# Design review: a minibinder against a bacterial rubrerythrin diiron-binding domain-containing protein

Target sequence: MAEFSKNEAIELAVQIEKQGYDFYSNVAASLPEGQAKALFEWLASEELRHIQVFENFRDQMDQLQLAGPYEWDEVGRYLRSLTEGRVFPSGEEAKKLAKSVENLEEVFRFAIQIEKENSLYFHELSDFVAEKDKPIIQKLINEEKSHIRRLVDLRRQMGVA

Starting minibinder: DDDDDDDAAIEVLFEILSRLRRRMRRKIKNADPEDVLDVVRPFKDAIFAVLDLMVEILIRRRQ

Folding the sequences together gives this model.
């Protein structure tokens, strides 16, 4: 059994944000100019900013601290389980998906799923970390909720359903 | 008021979400590693369904 550390919780957070970045940036690259391309470009930039937040935690060496009686190996097993089932189009697959207008419903479905998955991970991470670390994670949670709202709003405005 | 009803609905949905997350944690803690994905999937489905309802209410309030 691999030992889970506080650095691995941060590494997982970076990995899930990179998945989102890869999907959004490749989707945006294949979309025509318009509201959808602009939104996915903006979402890609938001994922990069979130990556930088967690890379700063990693680089400062005194990282997230567990709250209360939790052990990192139990928390790590749980957090890893939330990330192992994530399957999203990446690279060329994401570009191919976004090349066709008839796939736009599926593009929004994956995007909203990415945001929901990220929101769940950060909610769980927030519950396990010490009080001093909760505010910055809560800010990321609030941003994930805003991303979901924007995606749902645009999907409805475009009639993608 | 409609806003009061929406606030009450959000509180109920948040409590349901909290209970689903706590139960998921317990089930994963007790699961064999090869069974974990089968445990996680139905809880994620339920959690995301609750989140969808909360988002729908929040969108309606801003519209």
């Amino acid at each position: 059994m691999a030992e889970f550390s506080k650095n691995e919780a941060i590494e997982l957070a970076v990995q899930i944000e990179k998945q989102g970045y890869d999907f959004y940036s490749n989707v945006a690259a294949s979309l025509p100019e318009g509201q959808a391309k602009a939104l996915f470009e903006w979402l890609a930039s938001e994922e990069l900013r979130h990556i930088q937040v967690f890379e700063n935690f990693r680089d400062q060496m005194d990282q997230l601290q567990l709250a209360g009686p939790y052990e990192w190996d139990e928390v790590g097993r749980y957090l890893r389980s939330l990330t192992e089932g994530r399957v999203f189009p990446s690279g060329e697959e994401a570009k191919k998906l976004a090349k066709s207008v008839e796939n736009l419903e599926e593009v929004f479905r994956f995007a909203i799923q990415i945001e929901k998955e990220n929101s769940l991970y950060f909610h769980e991470l927030s519950d396990f970390v010490a009080e001093k670390d909760k505010p910055i994670i809560q800010k990321l949670i609030n941003e994930e909720k805003s991303h979901i709202r924007r995606l749902v709003d645009l999907r409805r405005q475009m009639g993608v359903a | 008021d409609d806003d009061d009803d929406d606030d009450a609905a959000i509180e109920v949905l948040f409590e349901i979400l909290s209970r689903l997350r706590r139960r998921m944690r317990r089930k994963i803690k007790n699961a064999d590693p090869e069974d974990v994905l089968d445990v996680v999937r139905p809880f994620k489905d339920a959690i995301f369904a609750v989140l969808d309802l909360m988002v729908e209410i929040l969108i309606r309030r801003r519209q």

All structures and outcomes here are computed, and none rests on a binding measurement.

## 1. K29L/F48D

K29L/F48D is predicted to bind much more weakly than the starting design, which is the first incumbent. In that design, binder Lys29 on helix 1 forms a salt bridge with target Glu74, and Phe48 on helix 2 rests against target Lys116, Glu117 and Leu120. Leucine cannot make the bridge, and aspartate would put a negative charge near Glu117. The variant has no reliable placement on the target, so these explanations are inferences.

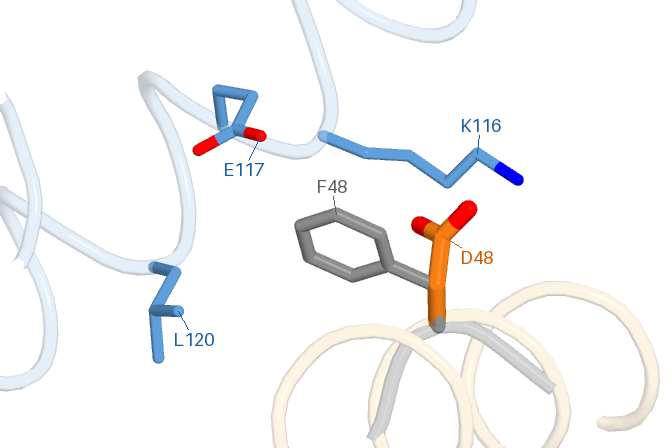
F48D overlaid on the earlier design's pose beside target Lys116, Glu117 and Leu120, with the old side chain gray, the new one orange and target residues blue. Throughout, dashed lines are the polar contacts of just the one model drawn; the description keeps to bonds found in a majority of the models.

## 2. I47L/L51F

With I47L/L51F, predicted affinity falls relative to the incumbent. On binder helix 2, Leu47 keeps isoleucine's contact with target Leu120, while Phe51 retains target Lys116 and also reaches Ile148. Elsewhere, binder Val55 loses Ile148, Arg21 loses Leu120, and Lys44 no longer lies snugly against Glu117. The larger ring may gain its contact at its neighbours' expense, though neither substitution is tested alone.

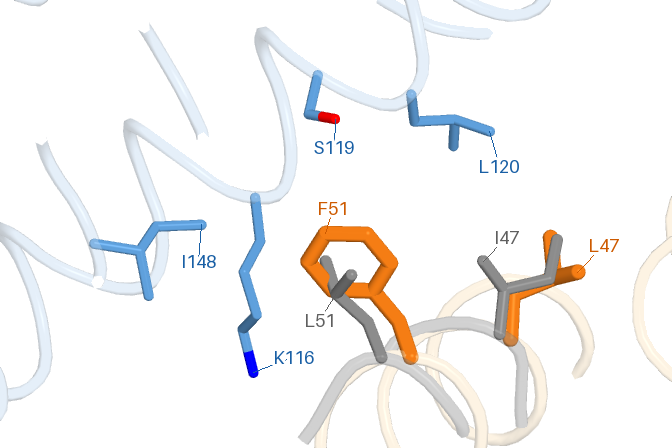
L51F and I47L with target Lys116, Ser119, Leu120 and Ile148.

## 3. D32P/D52G

The calculation strongly disfavors D32P/D52G and finds no dependable binding arrangement. Binder Asp32 sits in the loop between the helices, without lasting contact with the target, whereas Asp52 on helix 2 pairs with target Lys116. Glycine removes that charge and tends to destabilize helices, while proline restricts the loop. Either could contribute.

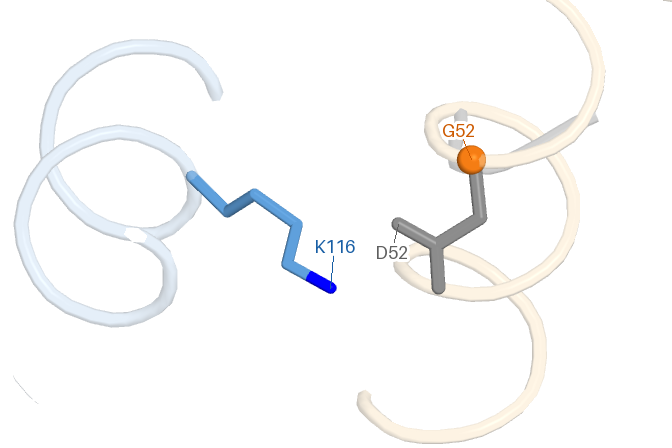
D52G superimposed on the earlier design's pose, next to target Lys116.

## 4. A31W/Q63Y

For A31W/Q63Y, the modelled interaction gets much weaker, and the binder's position becomes uncertain. Binder Ala31, in the loop, only grazes target Arg77, and the terminal Gln63 has no persistent partner. Tryptophan might crowd the edge of the interface, but the original contacts do not explain so large a loss.

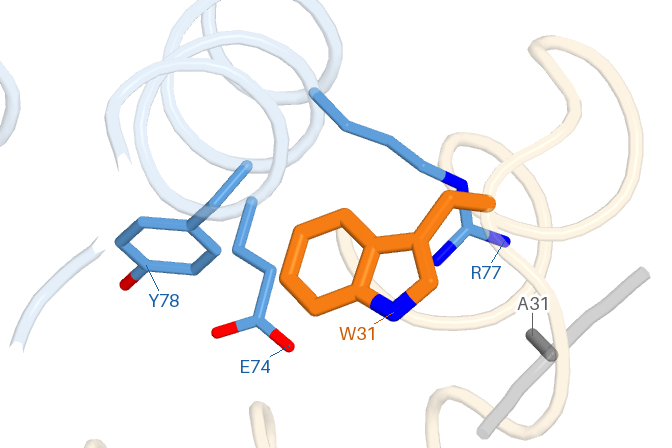
A31W placed on the earlier design's pose, near target Glu74, Arg77 and Tyr78.

## 5. L37M/F48Q

Predicted affinity decreases sharply with L37M/F48Q, and no trustworthy complex emerges. In the incumbent, Leu37 near the start of helix 2 leans on target Glu84. Methionine keeps that position nonpolar but makes it more flexible. Glutamine at binder position 48 offers a polar amide where a flat ring meets target Leu120 and the carbon chains of Lys116 and Glu117, plausibly the greater disruption.

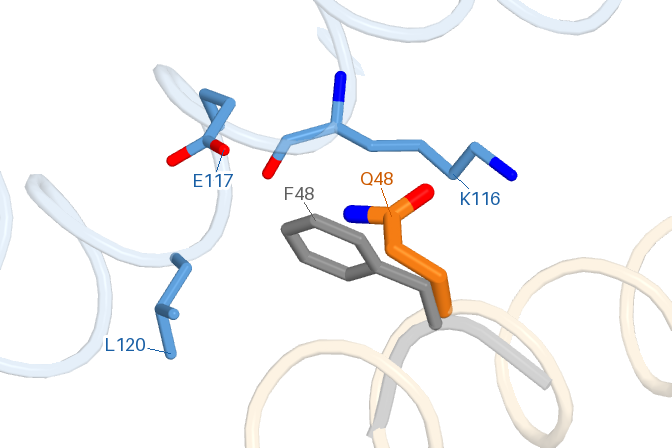
F48Q laid over the earlier design's pose, with target Lys116, Glu117 and Leu120.

## 6. R21Y/F48N

R21Y/F48N is predicted to bind far more weakly, with no well-defined docking. The incumbent's Arg21, on helix 1, forms salt bridges with target Glu124 and Asp127, hydrogen-bonds to the His123 backbone and lies along Leu120. Tyrosine cannot supply its positive charge. Asparagine also strips away the Phe48 ring, so both helices are altered where they meet target Leu120.

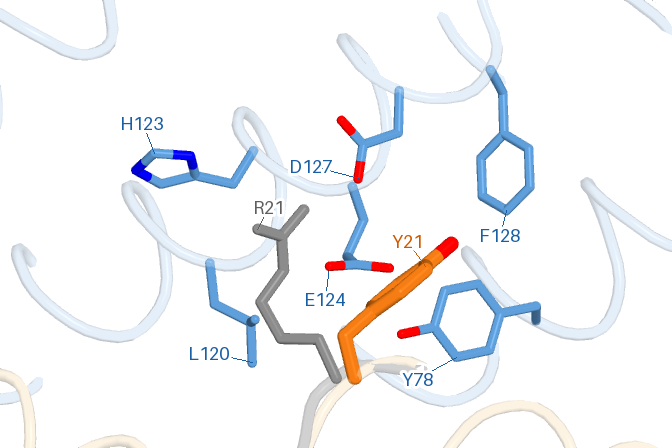
R21Y on the earlier design's pose, among target Tyr78, Leu120, His123, Glu124, Asp127 and Phe128.

## 7. L37A/F48I

L37A/F48I is heavily disfavored by the calculation, leaving the binding geometry unresolved. Alanine shortens the binder side chain that reaches target Glu84. Isoleucine keeps position 48 hydrophobic but replaces a broad ring with a smaller, branched shape. Poorer surface coverage at either site could account for the result.

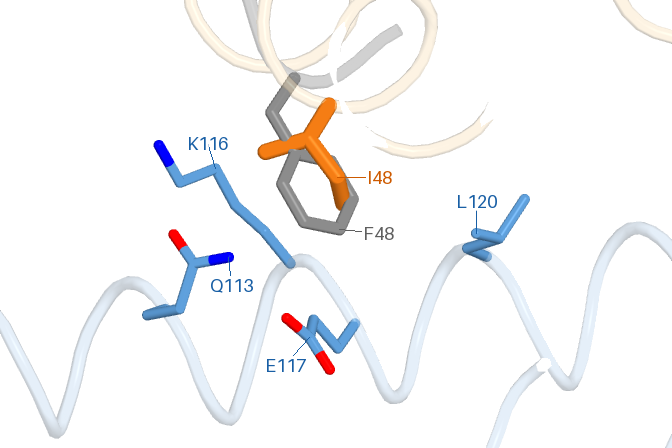
F48I alongside target Gln113, Lys116, Glu117 and Leu120.

## 8. F48L/I59F

Predicted affinity falls steeply for F48L/I59F, which cannot be placed with confidence. Leucine suits a helix but offers less surface than Phe48 to target Lys116, Glu117 and Leu120. Near the end of helix 2, phenylalanine adds bulk where binder Ile59 meets target Val152. Both sites stay nonpolar, suggesting that shape matters as well as hydrophobicity.

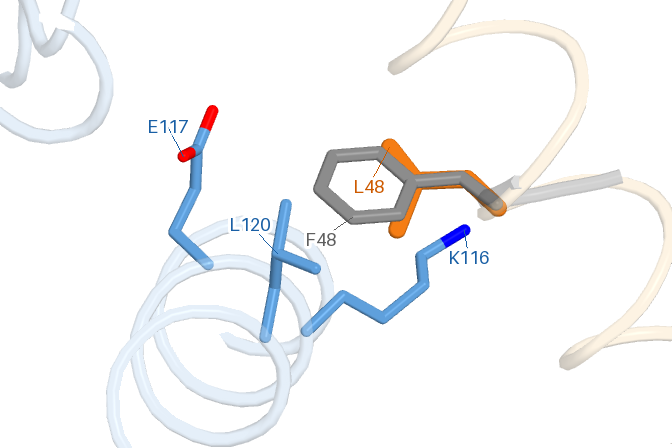
F48L overlaid on the earlier design's pose, facing target Lys116, Glu117 and Leu120.

## 9. R25K/I59W

R25K/I59W makes the modelled interaction much weaker and yields no convincing bound structure. Binder Arg25, on helix 1, lies against target Tyr78 and Phe128 while forming salt bridges with Glu124 and Asp127. Lysine preserves the charge but lacks the flat guanidinium group that suits both aromatic rings and carboxylates. Tryptophan may also be too large beside target Val152, so the cause remains ambiguous.

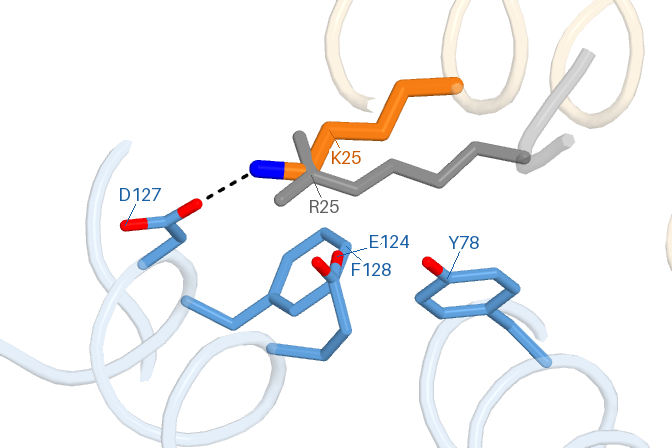
R25K with target Tyr78, Glu124, Asp127 and Phe128.

## 10. D5R/L17Y

D5R/L17Y is predicted to bind more tightly and becomes the incumbent. Both positions are on binder helix 1, and neither previously holds a consistent contact with the target. Tyr17 now lies against target His123 and hydrogen-bonds to it, a role suited to a ring bearing a hydroxyl. Arg5 remains unengaged, and binder Arg62 loses its packing against target Arg149. Tyrosine is the likelier source of the gain, although the charge reversal at position 5 could contribute.

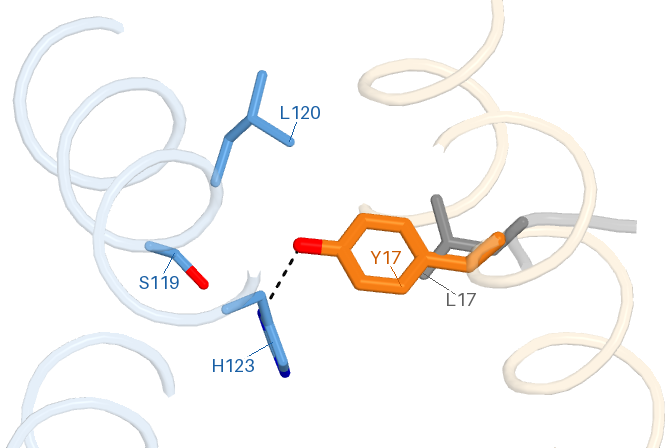
L17Y beside target Ser119, Leu120 and His123.

## 11. F48D/V55A

Against the new incumbent, F48D/V55A shows a large decrease in predicted affinity and no credible binding mode. The incumbent's Phe48 contacts target Gln113 as well as Lys116, Glu117 and Leu120, and Val55 farther along helix 2 meets Ile148. Both substitutions remove nonpolar surface, and aspartate again risks repelling Glu117. The Tyr17 addition is apparently not enough to compensate.

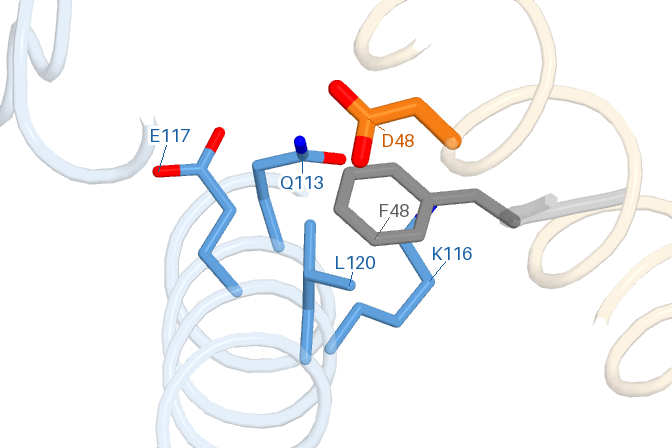
F48D near target Gln113, Lys116, Glu117 and Leu120.

## 12. R25W/L58W

The modelled interaction gets far weaker with R25W/L58W. Binder Trp25 keeps target Tyr78 and reaches Tyr70, Glu74 and Val75, but gives up Phe128 and the salt bridges to Glu124 and Asp127. On helix 2, Trp58 lies against target Lys145 and Arg149, where leucine only brushes the latter.

Other contacts shift too. Binder Tyr17 leaves target His123 for a hydrogen bond with Glu124, Arg21 loses Leu120, Met24 gains Tyr78, and Leu37 gains Ser81. The added packing seems a poor exchange for the lost charge pairing.

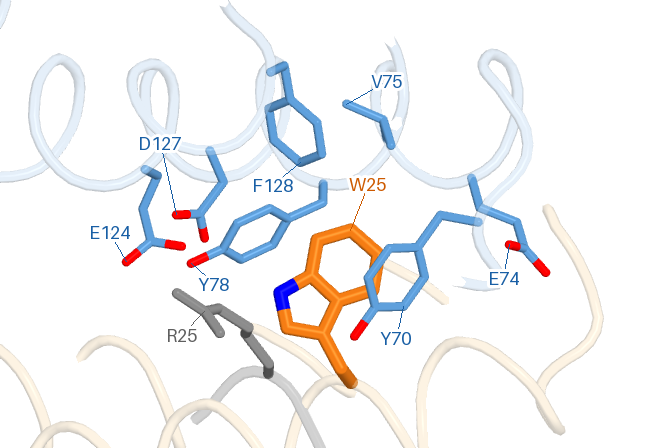
R25W amid target Tyr70, Glu74, Val75, Tyr78, Glu124, Asp127 and Phe128.

## 13. F14I/D52E

F14I/D52E is predicted to bind much more weakly. On binder helix 1, isoleucine loses the faint contact that Phe14 makes with target His123. On helix 2, Glu52 preserves the salt bridge to target Lys116. These small contact changes do not explain the size of the drop; altered packing within the binder or a less suitable bridge geometry is possible.

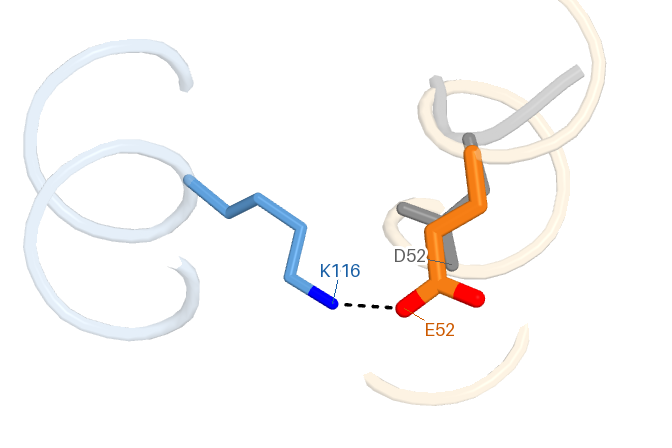
D52E next to target Lys116.

## 14. L37N/I47V

Under L37N/I47V, predicted affinity falls greatly and the complex is poorly determined. Asparagine puts a polar side chain with low helix propensity where binder Leu37 meets target Glu84. Valine trims a carbon from binder Ile47, which touches target Leu120. Either could loosen the seating of helix 2.

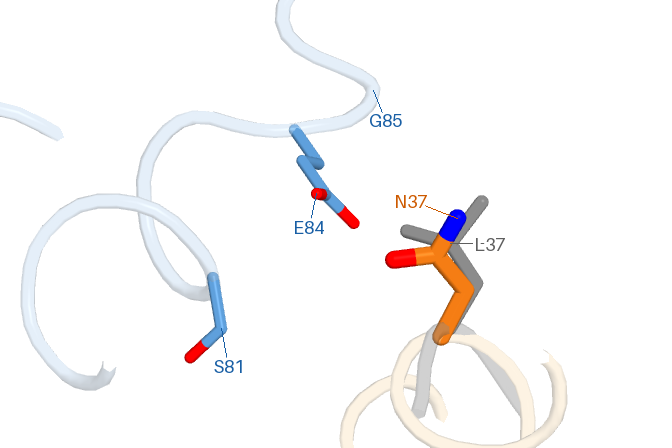
L37N superimposed on the earlier design's pose, by target Ser81, Glu84 and Gly85.

## 15. R25L/V55A

The calculation strongly disfavors R25L/V55A and does not settle on a reliable pose. Leucine at binder position 25 could still meet aromatic rings, but cannot form salt bridges with target Glu124 and Asp127. Alanine at 55 has less reach toward target Ile148. Together with the lysine and tryptophan variants, this is consistent with a need for arginine's shape as well as its charge.

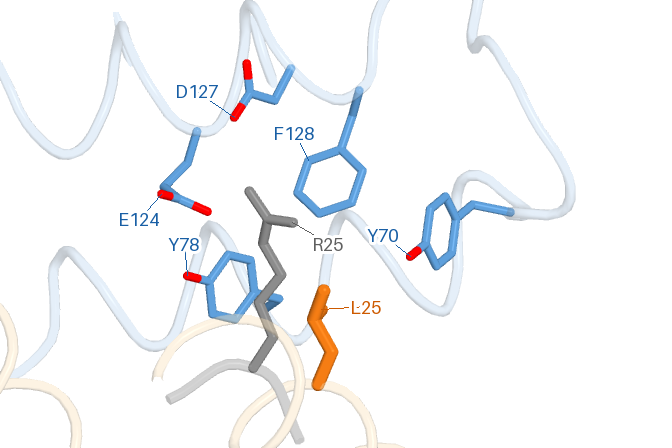
R25L with target Tyr70, Tyr78, Glu124, Asp127 and Phe128.

## 16. R21Y/V40T

R21Y/V40T brings a steep decrease in predicted affinity, with the binder's location in doubt. Tyrosine again removes the charge that binder Arg21 offers target Glu124 and Asp127, this time with Phe48 intact. Binder Val40 on helix 2 only skims target Ser81, and threonine is similar in size. Losing arginine is the more plausible cause, although a new hydroxyl could disturb the binder's own packing.

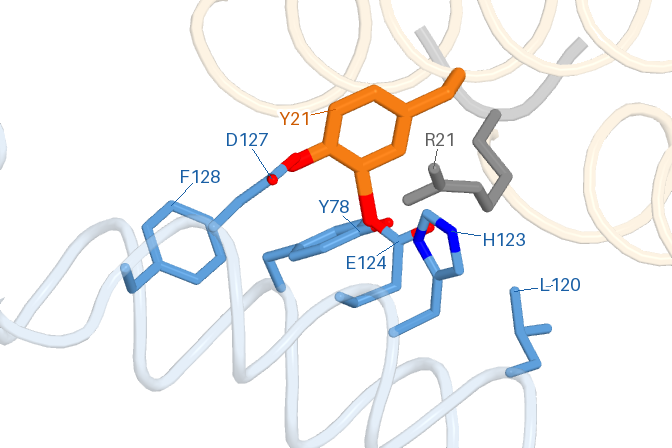
R21Y surrounded by target Tyr78, Leu120, His123, Glu124, Asp127 and Phe128.

## 17. M24T/L37A

With M24T/L37A, the modelled interaction becomes much weaker, and no dependable arrangement is found. Binder Met24 on helix 1 spans target Leu82 and Leu120, a hydrophobic patch well suited to its long, flexible chain. Threonine is shorter and more polar, while alanine at 37 reduces the surface offered to target Glu84. Their separate costs are unknown.

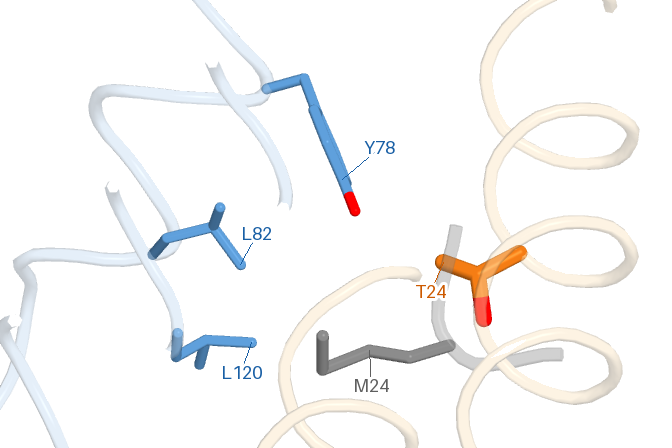
M24T facing target Tyr78, Leu82 and Leu120.

## 18. D32P/L58E

Predicted affinity rises with D32P/L58E, and this variant replaces the incumbent. Where binder Leu58 only brushes target Arg149, Glu58 lies along Lys145 and forms a salt bridge with it, suiting this basic patch. Pro32 stays clear of the target, but the nearby Lys29 regains the bridge to target Glu74 seen in the starting design. Proline may help by stiffening the loop, so the gain cannot be assigned to glutamate alone. Its acceptance here also points to D52G as the likelier liability in variant 3.

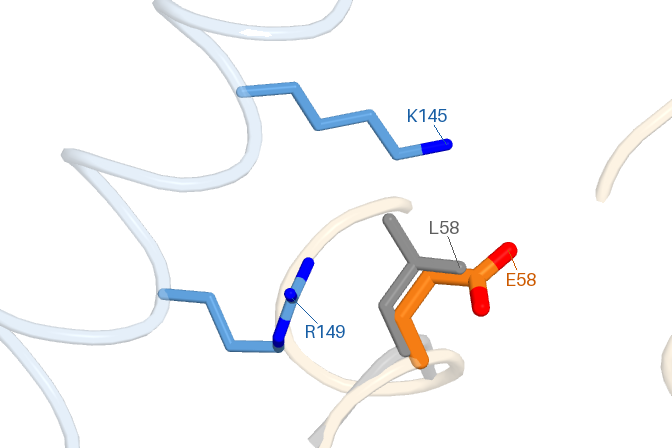
L58E beside target Lys145 and Arg149.

## The resulting design

The best design overall carries D5R/L17Y/D32P/L58E. It is predicted to bind far more tightly than the starting design, with a confidently modelled interface.

Final sequence: DDDDRDDAAIEVLFEIYSRLRRRMRRKIKNAPPEDVLDVVRPFKDAIFAVLDLMVEIEIRRRQ

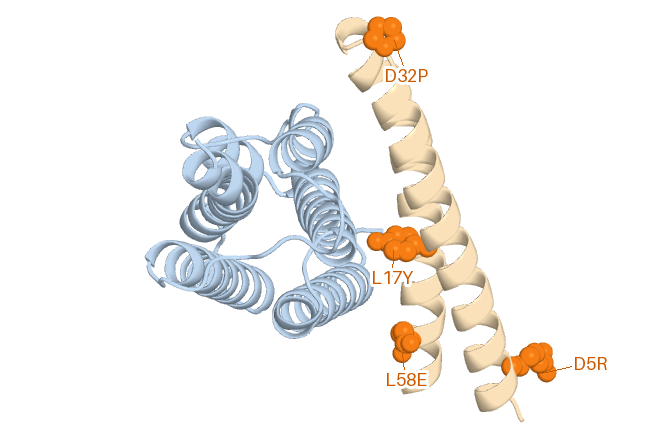
The whole final complex, with the target pale blue, the binder pale orange and side chains that differ from the start shown as orange spheres.

## What this target wants from a binder

The predictions favor a nonpolar centre bordered by complementary charges. Binder Met24, Ile47 and Phe48 cover target Leu120, with Ile28, Leu37, Leu51, Val55 and Ile59 extending the packing. Position 48 appears to need a broad ring, since every smaller replacement accompanies a large predicted loss.

On helix 1, the calculations favor keeping arginines at 21 and 25 opposite target Glu124 and Asp127, and they support tyrosine at 17 against His123. Binder Lys29 and Lys44 match target Glu74 and Glu117. The target's basic residues suit acids on helix 2: in the final model, binder Asp52 pairs with Lys116, Glu56 with Arg156, and Glu58 with Lys145.

The predictions argue against shrinking the nonpolar contacts, replacing either of those arginines, or putting bulky rings at 31, 51 or 59. Even the conservative-looking F14I/D52E is strongly disfavored. Because every variant changes two residues, these position-specific preferences remain inferences. Both favored variants leave the centre intact and add a polar interaction at a previously underused edge position.